# Fitting a nanobody to 7,8-dihydroneopterin aldolase

How does a protein grip a surface where small nonpolar side chains lie among long charged ones? This site on 7,8-dihydroneopterin aldolase, from a Lentisphaerota bacterium, mixes alanines, a leucine and a proline with arginines and glutamates. A binder has to cover the nonpolar patches without stranding the charges away from water or a partner.

Target sequence: MAERPLDRIRIRDWDLACLVGVYEEERRAPRTIRVDLTIHLTPADRHDDLARTVDYARLQQAIAEALAATAYRLIESVAERIAAVVLNDTRVAAVTVCVGKPGALPGARTVEVEITRSRENGLT

Starting nanobody: QVQLVESGGGLVQAGGSLRLSCAASGFLSSAFYLAWYRQAPGKEREWVAAIIVKRDETKYADSVKGRFTISRDNAKNTVYLQMNSLKPEDTAVYYCYVLGIGEYWGQGTQVTVSA

Predicted complex (target, then binder):
Amino acid sequence: MAERPLDRIRIRDWDLACLVGVYEEERRAPRTIRVDLTIHLTPADRHDDLARTVDYARLQQAIAEALAATAYRLIESVAERIAAVVLNDTRVAAVTVCVGKPGALPGARTVEVEITRSRENGLT
Amino acid sequence: QVQLVESGGGLVQAGGSLRLSCAASGFLSSAFYLAWYRQAPGKEREWVAAIIVKRDETKYADSVKGRFTISRDNAKNTVYLQMNSLKPEDTAVYYCYVLGIGEYWGQGTQVTVSA
């Protein structure tokens, strides 16, 4: 049975500076990662009211602060942290996070990890 | 908007010292990562030194360890690079870099070390 999809906010091609990687040079200086978010909203009547929807500018700030707090080894861990931050907003039912590390693999445009997390489980 | 203005560059003889300053118009105390980079003529920009704020760590490129010291003064919103025992190969434009909520670069200050 296919239920009606939840309303979504998408943030695409968001470049962030982040300390990520296993090598010393990667852990001492930030590199740009690429973040894509698909944010599935809880059902709500929003009444054209900013207070009833996700404030994506404030969310962007919260994500940047969270990622700046530590150095990560794996882009999977970065994706998990981003998902956790997004899910702190009760107006979010689920989030899909895609994190890319451009130039990480010779000959490839990027290496990406994609995860989906929800309030009740990390499974769909 | 945060602006970064570097100062303290100039001409100095080998073995001499310079202290670079990077004044931020805004919030240095909210920054998470503070760094200096440099770019010599014909070369790519290279990382020199950094403060990783949450880990209370300073880090240095091998070429400057023991000679350069990065520091900050939050009350003055300023990042410093103390450069001692300067060598001609330290000649470059030095750029201040600050990572907070946003990413910010200075316009650079020239350091020239004569033999």

Every structure and outcome here is computed, and none has been tested at the bench. Numbering runs sequentially along each chain, without an antibody scheme. All mutations are in the nanobody, whose binding loops are CDR1, CDR2 and CDR3. Each mutant is made from, and compared with, the best design so far, called the incumbent.

## A31R

Problem: What happens when A31 in CDR1 becomes a long, positively charged arginine?

Solution: Predicted affinity is higher, and A31R is carried forward. Neither side chain holds a steady contact with the target, so the contacts do not explain the gain.

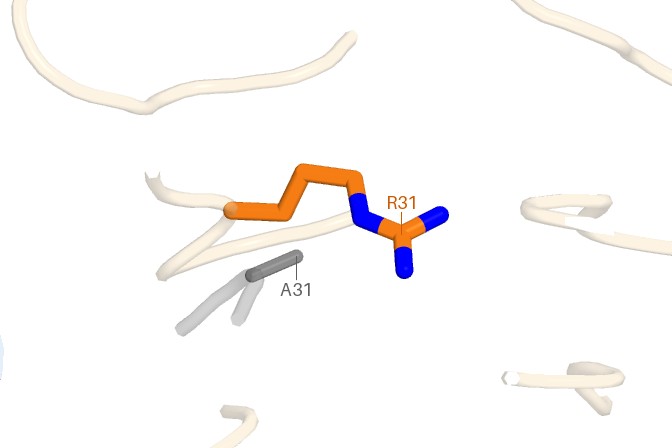
A31R, with no target residue near enough to draw; close-ups show old side chains in gray, new ones in orange and target residues in blue. Here and below, any dashes link polar atoms that lie close in one sampled model; only those that persist from model to model count as bonds in the text.

## A50D and K54M

Problem: How does CDR2 respond to an acid at position 50 and a methionine at 54?

Solution: The pair is strongly disfavored by the calculation, and the incumbent stays. Before, A50 grazes target R28 and K54 rests on target A69; afterward, the model cannot place the nanobody reliably. An aspartate near an arginine looks attractive, but may be costly to bury. Either mutation could be responsible.

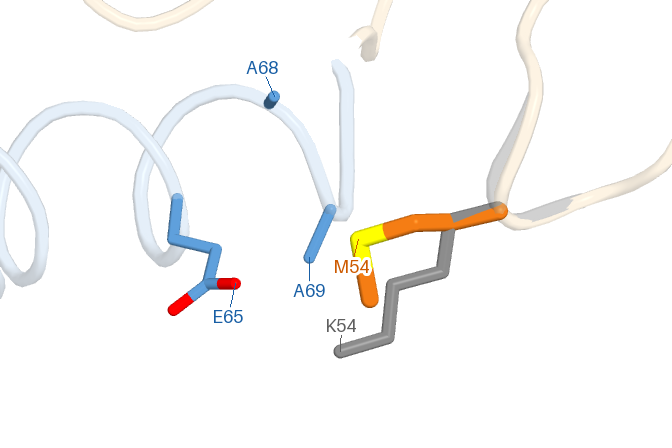
K54M laid onto the earlier pose, with target E65, A68 and A69.

## G100S

Problem: Does it matter whether CDR3 has glycine or serine at position 100?

Solution: Computed binding goes up, and G100S joins the incumbent. Neither residue touches the target steadily in this comparison. Serine restricts the backbone more than glycine, so it may help by settling the loop.

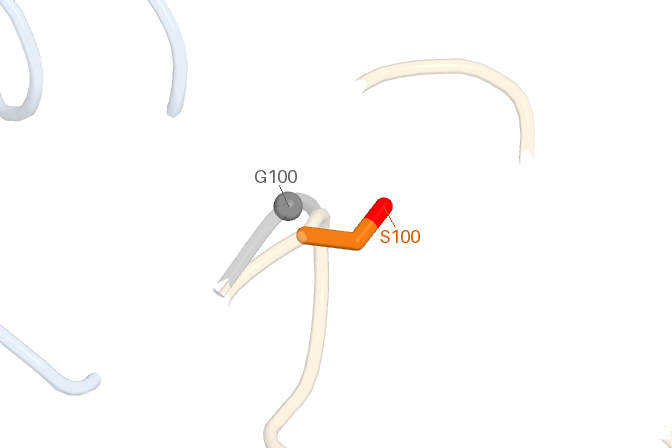
G100S, with no target residue close enough to be drawn.

## A50Y

Problem: What does a large aromatic ring do in place of A50 in CDR2?

Solution: The mutant is predicted to bind much more weakly and is dropped. Alanine only brushes target R28, and with tyrosine no dependable pose emerges. Since this mutation stands alone, a reasonable inference is that the position lacks room for a ring.

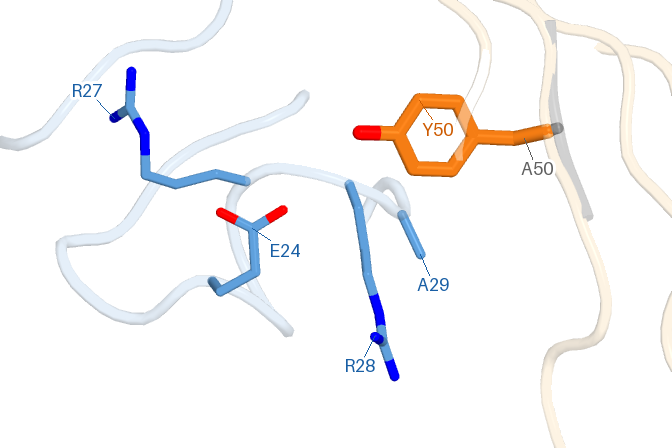
A50Y laid onto the earlier pose, with target E24, R27, R28 and A29.

## I52F, K54A, T58I and I101T

Problem: How do I52F, K54A and T58I in CDR2 fare alongside I101T in CDR3?

Solution: The set is predicted to be beneficial, and all of it is kept. Where I52 meets only target L19, F52 also spreads over target A69, T70 and A71, a largely nonpolar patch that suits a flat ring. A54 gives up the lysine's contact with A69, position 58 stays off the target, and T101 packs against target Q61 as isoleucine did.

Elsewhere, binder S29 gains a hydrogen bond to target E65, binder F32 loses its packing on target E65 and A68, and binder R31 approaches the like-charged target R81. The new ring is a plausible contributor, but no mutation can take the credit alone.

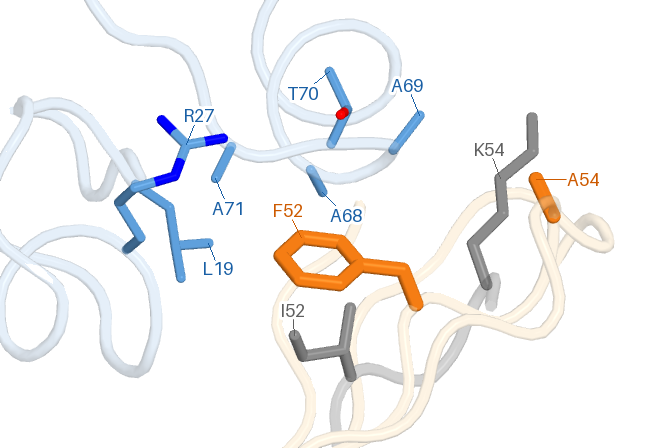
I52F and K54A, with target L19, R27, A68, A69, T70 and A71.

## R31G

Problem: What follows from removing the side chain of R31 in CDR1?

Solution: Predicted affinity is far lower, so R31 remains. On paper the change looks helpful: it removes a positive charge near target R81, and G31 forms a backbone hydrogen bond with target A69. However, binder F52 leaves A69, while binder K59 and D62 lose their packing and salt bridge, respectively, with target R28. A more flexible CDR1 may let the whole interface shift.

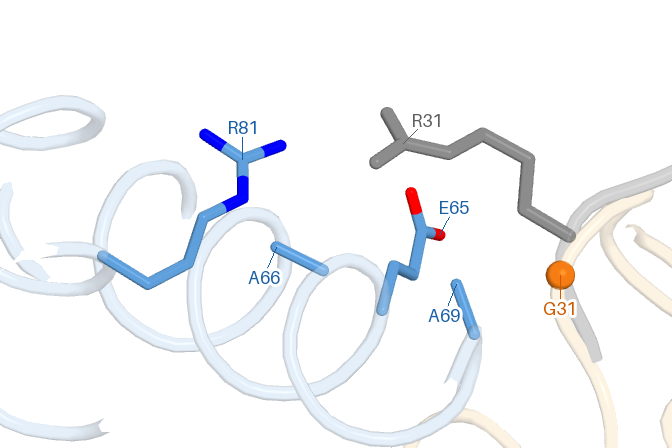
R31G, with target E65, A66, A69 and R81.

## F52Y

Problem: What is the effect of adding a hydroxyl to F52 in CDR2?

Solution: Computed binding goes down, and the incumbent keeps phenylalanine. Y52 still touches target L19, but abandons target A69, T70 and A71 to pack on target R28 and hydrogen-bond to the backbone of R27 and R28. Framework residue W47 loses its own bond to the R28 backbone. The hydroxyl seems to draw the ring away from a better nonpolar seat.

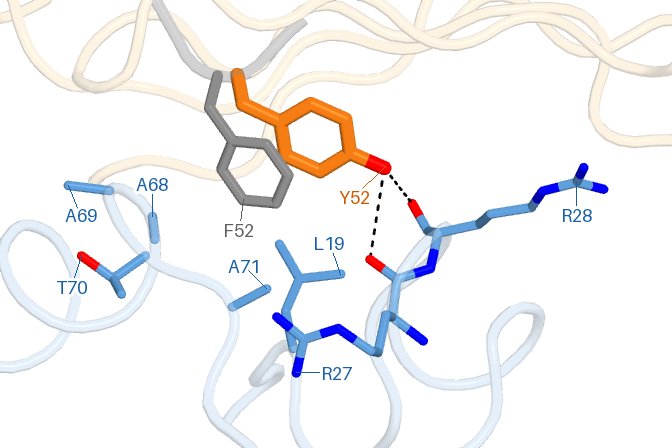
F52Y, with target L19, R27, R28 and A68 through A71.

## S29M and K59Y

Problem: How do methionine at CDR1 position 29 and tyrosine at CDR2 position 59 perform together?

Solution: They are predicted to be strongly deleterious, and neither is kept. Methionine cannot replace the hydrogen bond from binder S29 to target E65. Y59 lies against target R28 as lysine did, but binder W47 and D62 lose their polar links to that arginine. Both regions are disturbed, so the blame cannot be divided.

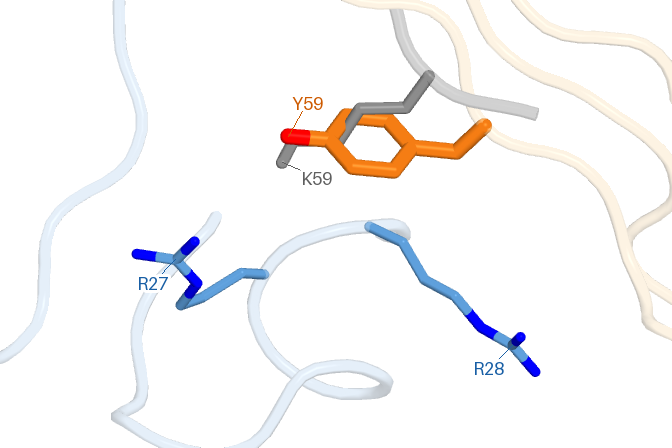
K59Y, with target R27 and R28.

## L99V

Problem: What does shortening L99 in CDR3 by one carbon do?

Solution: The calculation disfavors it heavily, and leucine stays. L99 spans target A17 and A68, whereas valine reaches only A17. Binder D62 also loses its salt bridge to target R28. Alanines protrude very little, so the binder probably has to supply the reach.

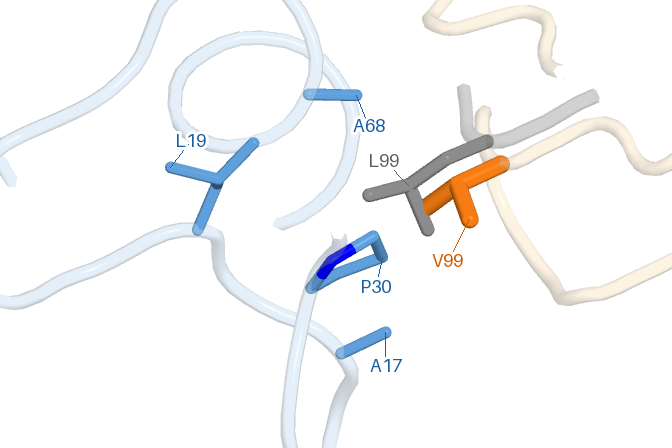
L99V, with target A17, L19, P30 and A68.

## F52Y, K59W, T101S and E103M

Problem: What comes of combining F52Y and K59W in CDR2 with T101S and E103M in CDR3?

Solution: Computed binding falls sharply, leaving the incumbent in place. Y52 again bonds to the backbone of target R27 and leaves target A69 and T70. W59 keeps the packing on target R28, M103 keeps that on target A17, and S101 trades target Q61 for E65. Binder S29 loses its hydrogen bond to E65. F52Y is unfavorable alone, but the shares of the others are unknown.

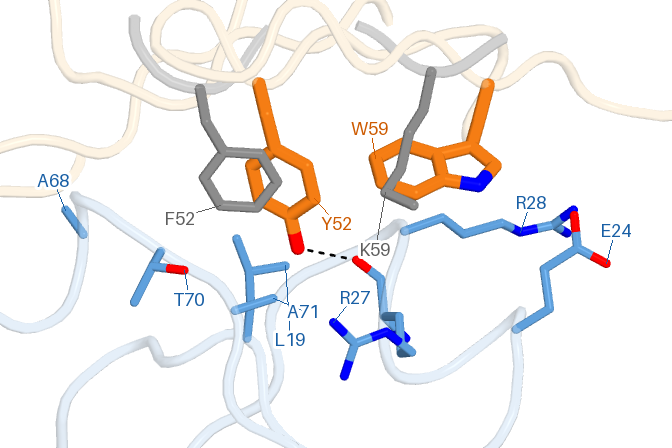
F52Y and K59W, with target L19, E24, R27, R28, A68, T70 and A71.

## A50G and R55W

Problem: How does CDR2 handle shrinking A50 to glycine while R55 becomes tryptophan?

Solution: Predicted affinity is lower, and the mutant is set aside. Glycine loses alanine's light touch on target R28. R55 packs against and hydrogen-bonds to target T70, while W55 bonds to the backbone of target A69 instead. Binder S29 loses its bond to target E65, and binder Y33 its packing on target P30, which suggests a shifted fit.

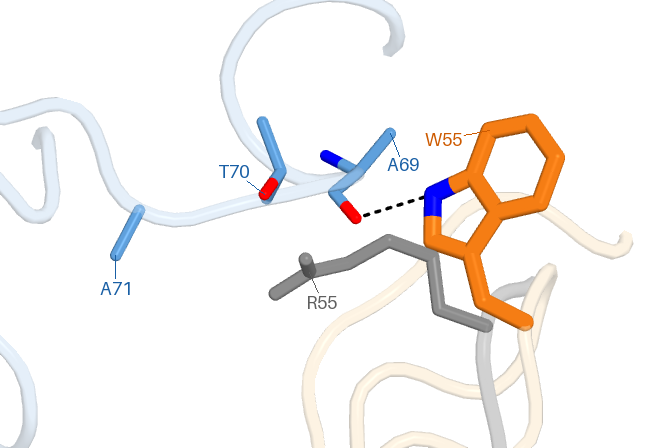
R55W, with target A69, T70 and A71.

## Y33Q and S100I

Problem: What happens with glutamine at CDR1 position 33 and isoleucine at CDR3 position 100?

Solution: The mutant is predicted to bind far more weakly and is discarded. In the incumbent, Y33 lies against target L19, R28 and P30 and hydrogen-bonds to the R28 backbone, while S100 now makes a backbone hydrogen bond with target E65. The mutant has no trustworthy pose. Glutamine lacks the ring's broad face, though branched isoleucine may also distort CDR3.

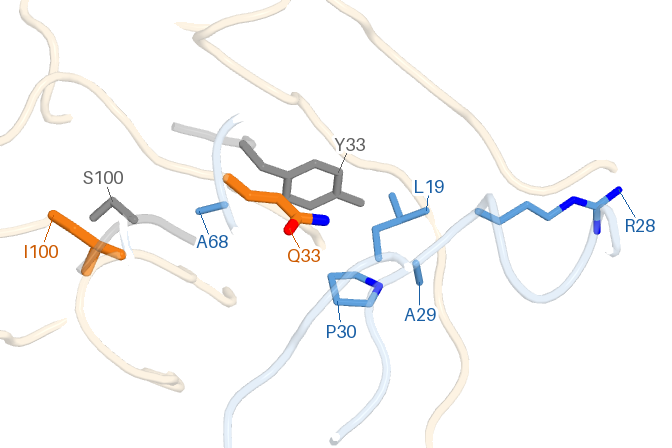
Y33Q and S100I, with target L19, R28, A29, P30 and A68.

## R55F and L99H

Problem: How do rings fare at R55 in CDR2 and L99 in CDR3?

Solution: Computed binding drops steeply, and the incumbent stands. The model cannot settle on a complex, so new contacts cannot be read. Phenylalanine cannot make arginine's hydrogen bond to target T70, and histidine puts polar atoms where leucine meets target A17 and A68. The latter is a plausible culprit, but is not tested alone.

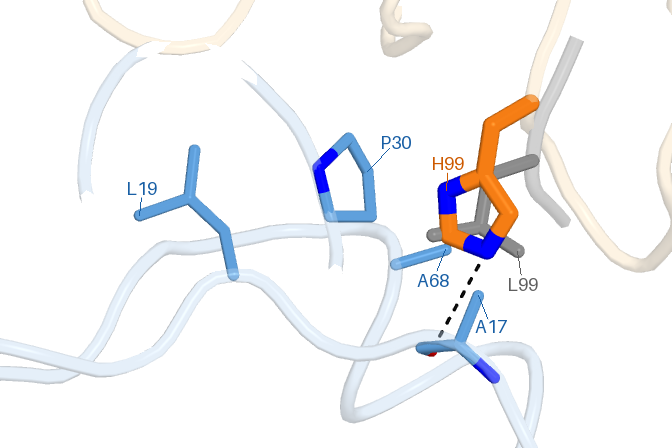
L99H, with target A17, L19, P30 and A68.

## Y33I and F52L

Problem: What if Y33 in CDR1 and F52 in CDR2 both become aliphatic?

Solution: This pair is strongly disfavored by the calculation and goes no further. Both original rings touch target L19, with Y33 extending to target P30 and F52 to target A69 through A71. Without them the pose is uncertain. Being nonpolar is apparently not enough, and shape or the tyrosine's hydrogen bond may matter too.

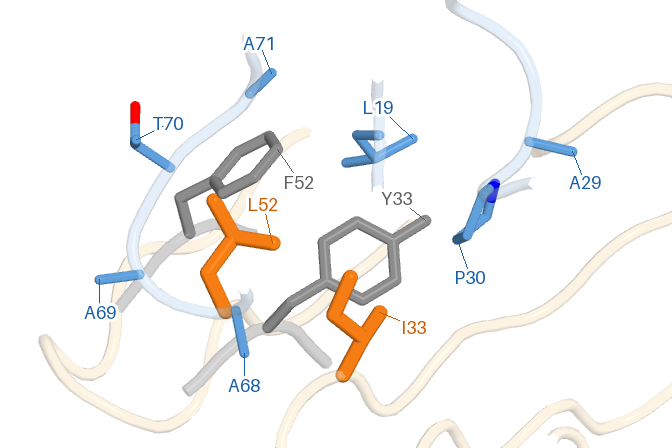
Y33I and F52L, with target L19, A29, P30 and A68 through A71.

## R31Q and Y33R

Problem: What results when R31Q and Y33R move a positive charge along CDR1?

Solution: Predicted affinity is much lower, so the incumbent is unchanged. No reliable pose is found. Q31 would remove a like charge near target R81, but R33 would place one beside target R28, on the nonpolar surface of target L19 and P30 that tyrosine covers. That mismatch may explain the loss, although the mutations are not separated.

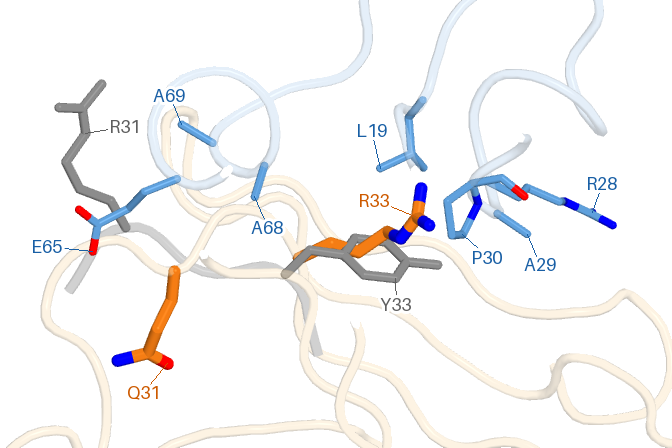
R31Q and Y33R laid onto the earlier pose, with target L19, R28, A29, P30, E65, A68 and A69.

## S29R and Y33P

Problem: How does CDR1 take an arginine at position 29 with a proline at 33?

Solution: The combination is predicted to be highly deleterious and is not retained. Its placement on the target is unresolved. Arginine could in principle pair with target E65, the partner of binder S29. Proline, however, offers neither tyrosine's reach over target L19 and P30 nor its hydroxyl, and it may bend the backbone.

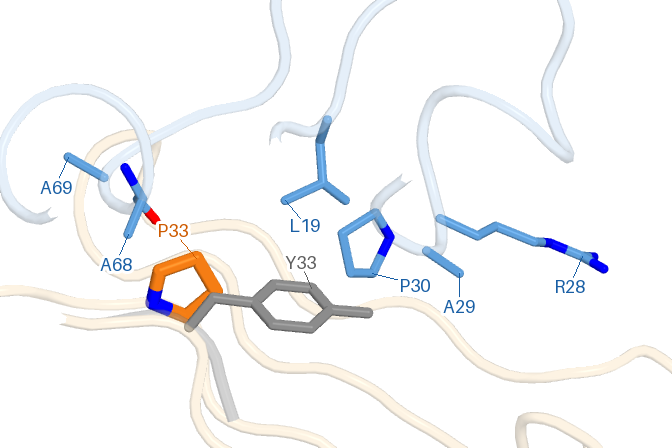
Y33P laid onto the earlier pose, with target L19, R28, A29, P30, A68 and A69.

## F32A and R55S

Problem: What is the result of trimming F32 in CDR1 and R55 in CDR2?

Solution: The mutant is predicted to bind more tightly and becomes the incumbent. A32 skims target A68 just as phenylalanine did, and S55 gives up arginine's contacts with target T70. Binder R31 now packs on target E65 and A69 and forms a backbone hydrogen bond with A69, so losing bulk may let CDR1 sit closer, though neither mutation is isolated.

Binder F52 leaves target A71, and the salt bridge from binder D62 to target R28 disappears. That bridge therefore seems dispensable, despite its loss in several disfavored mutants.

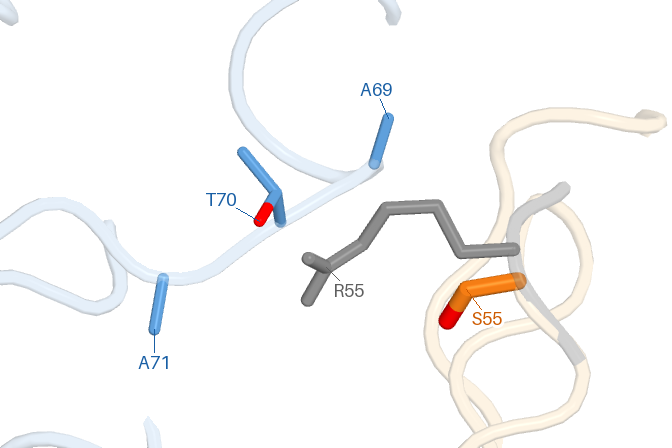
R55S, with target A69, T70 and A71.

## R31Y and K59P

Problem: What do tyrosine at CDR1 position 31 and proline at CDR2 position 59 bring?

Solution: Computed binding goes down a long way, and both are rejected. Y31 only grazes target A68, losing arginine's contacts with target E65 and A69. P59 loses lysine's packing on target R28 and the salt bridge it makes with target E24 in this incumbent. Binder A32 gains packing and a backbone bond with A68, apparently too little to compensate.

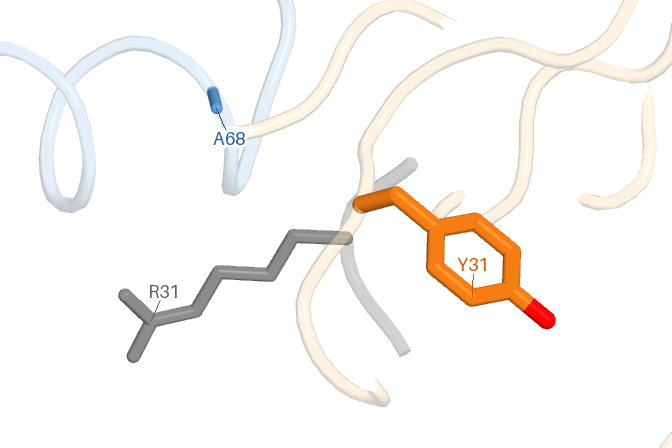
R31Y, with the old binder laid onto the new pose and target A68 drawn.

## What this target wants from a binder

The best design overall carries A31R, F32A, I52F, K54A, R55S, T58I, G100S and I101T. Its predicted affinity is far higher than that of the starting nanobody, and its interface is modelled with confidence.

Final nanobody: QVQLVESGGGLVQAGGSLRLSCAASGFLSSRAYLAWYRQAPGKEREWVAAIFVASDEIKYADSVKGRFTISRDNAKNTVYLQMNSLKPEDTAVYYCYVLSTGEYWGQGTQVTVSA

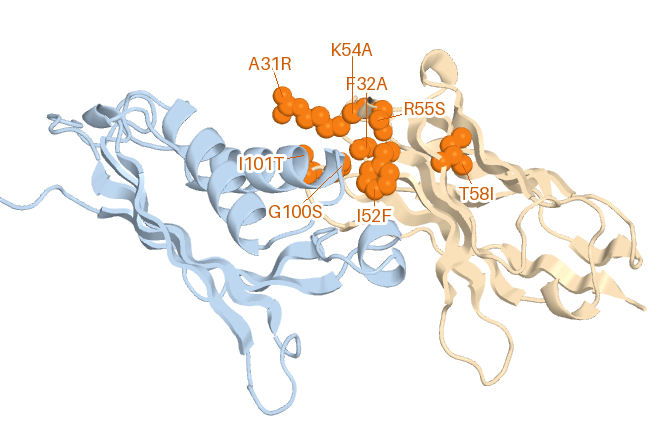
The final complex, with the target pale blue, the binder pale orange and side chains that differ from the start as orange spheres.

The predictions favor broad cover of the target's nonpolar surface. Binder F52 lies on target L19, A69 and T70, and is better without a hydroxyl. Binder L99 needs leucine's reach across target A17, P30 and A68. Binder Y33 covers target L19 and P30 and bonds to the R28 backbone; every mutant replacing it loses a reliable pose, though each carries another mutation too.

Around this core, the favored design answers the charged residues with polar groups and packing. Binder W47 and K59 lie against target R28, with K59 also pairing with target E24. Binder S29, R31 and the backbone of S100 engage target E65, and arginine at 31 is preferred to alanine or glycine despite nearby target R81. Binder Y97, T101 and E103 add packing on target P30, Q61 and A17, respectively.

The calculations favor keeping alanine at binder position 50 and accept small residues at 32, 54 and 55. They advise against a ring at 50, a shorter side chain at 99, glycine at 31, and trading nonpolar packing at 52 for extra hydrogen bonds.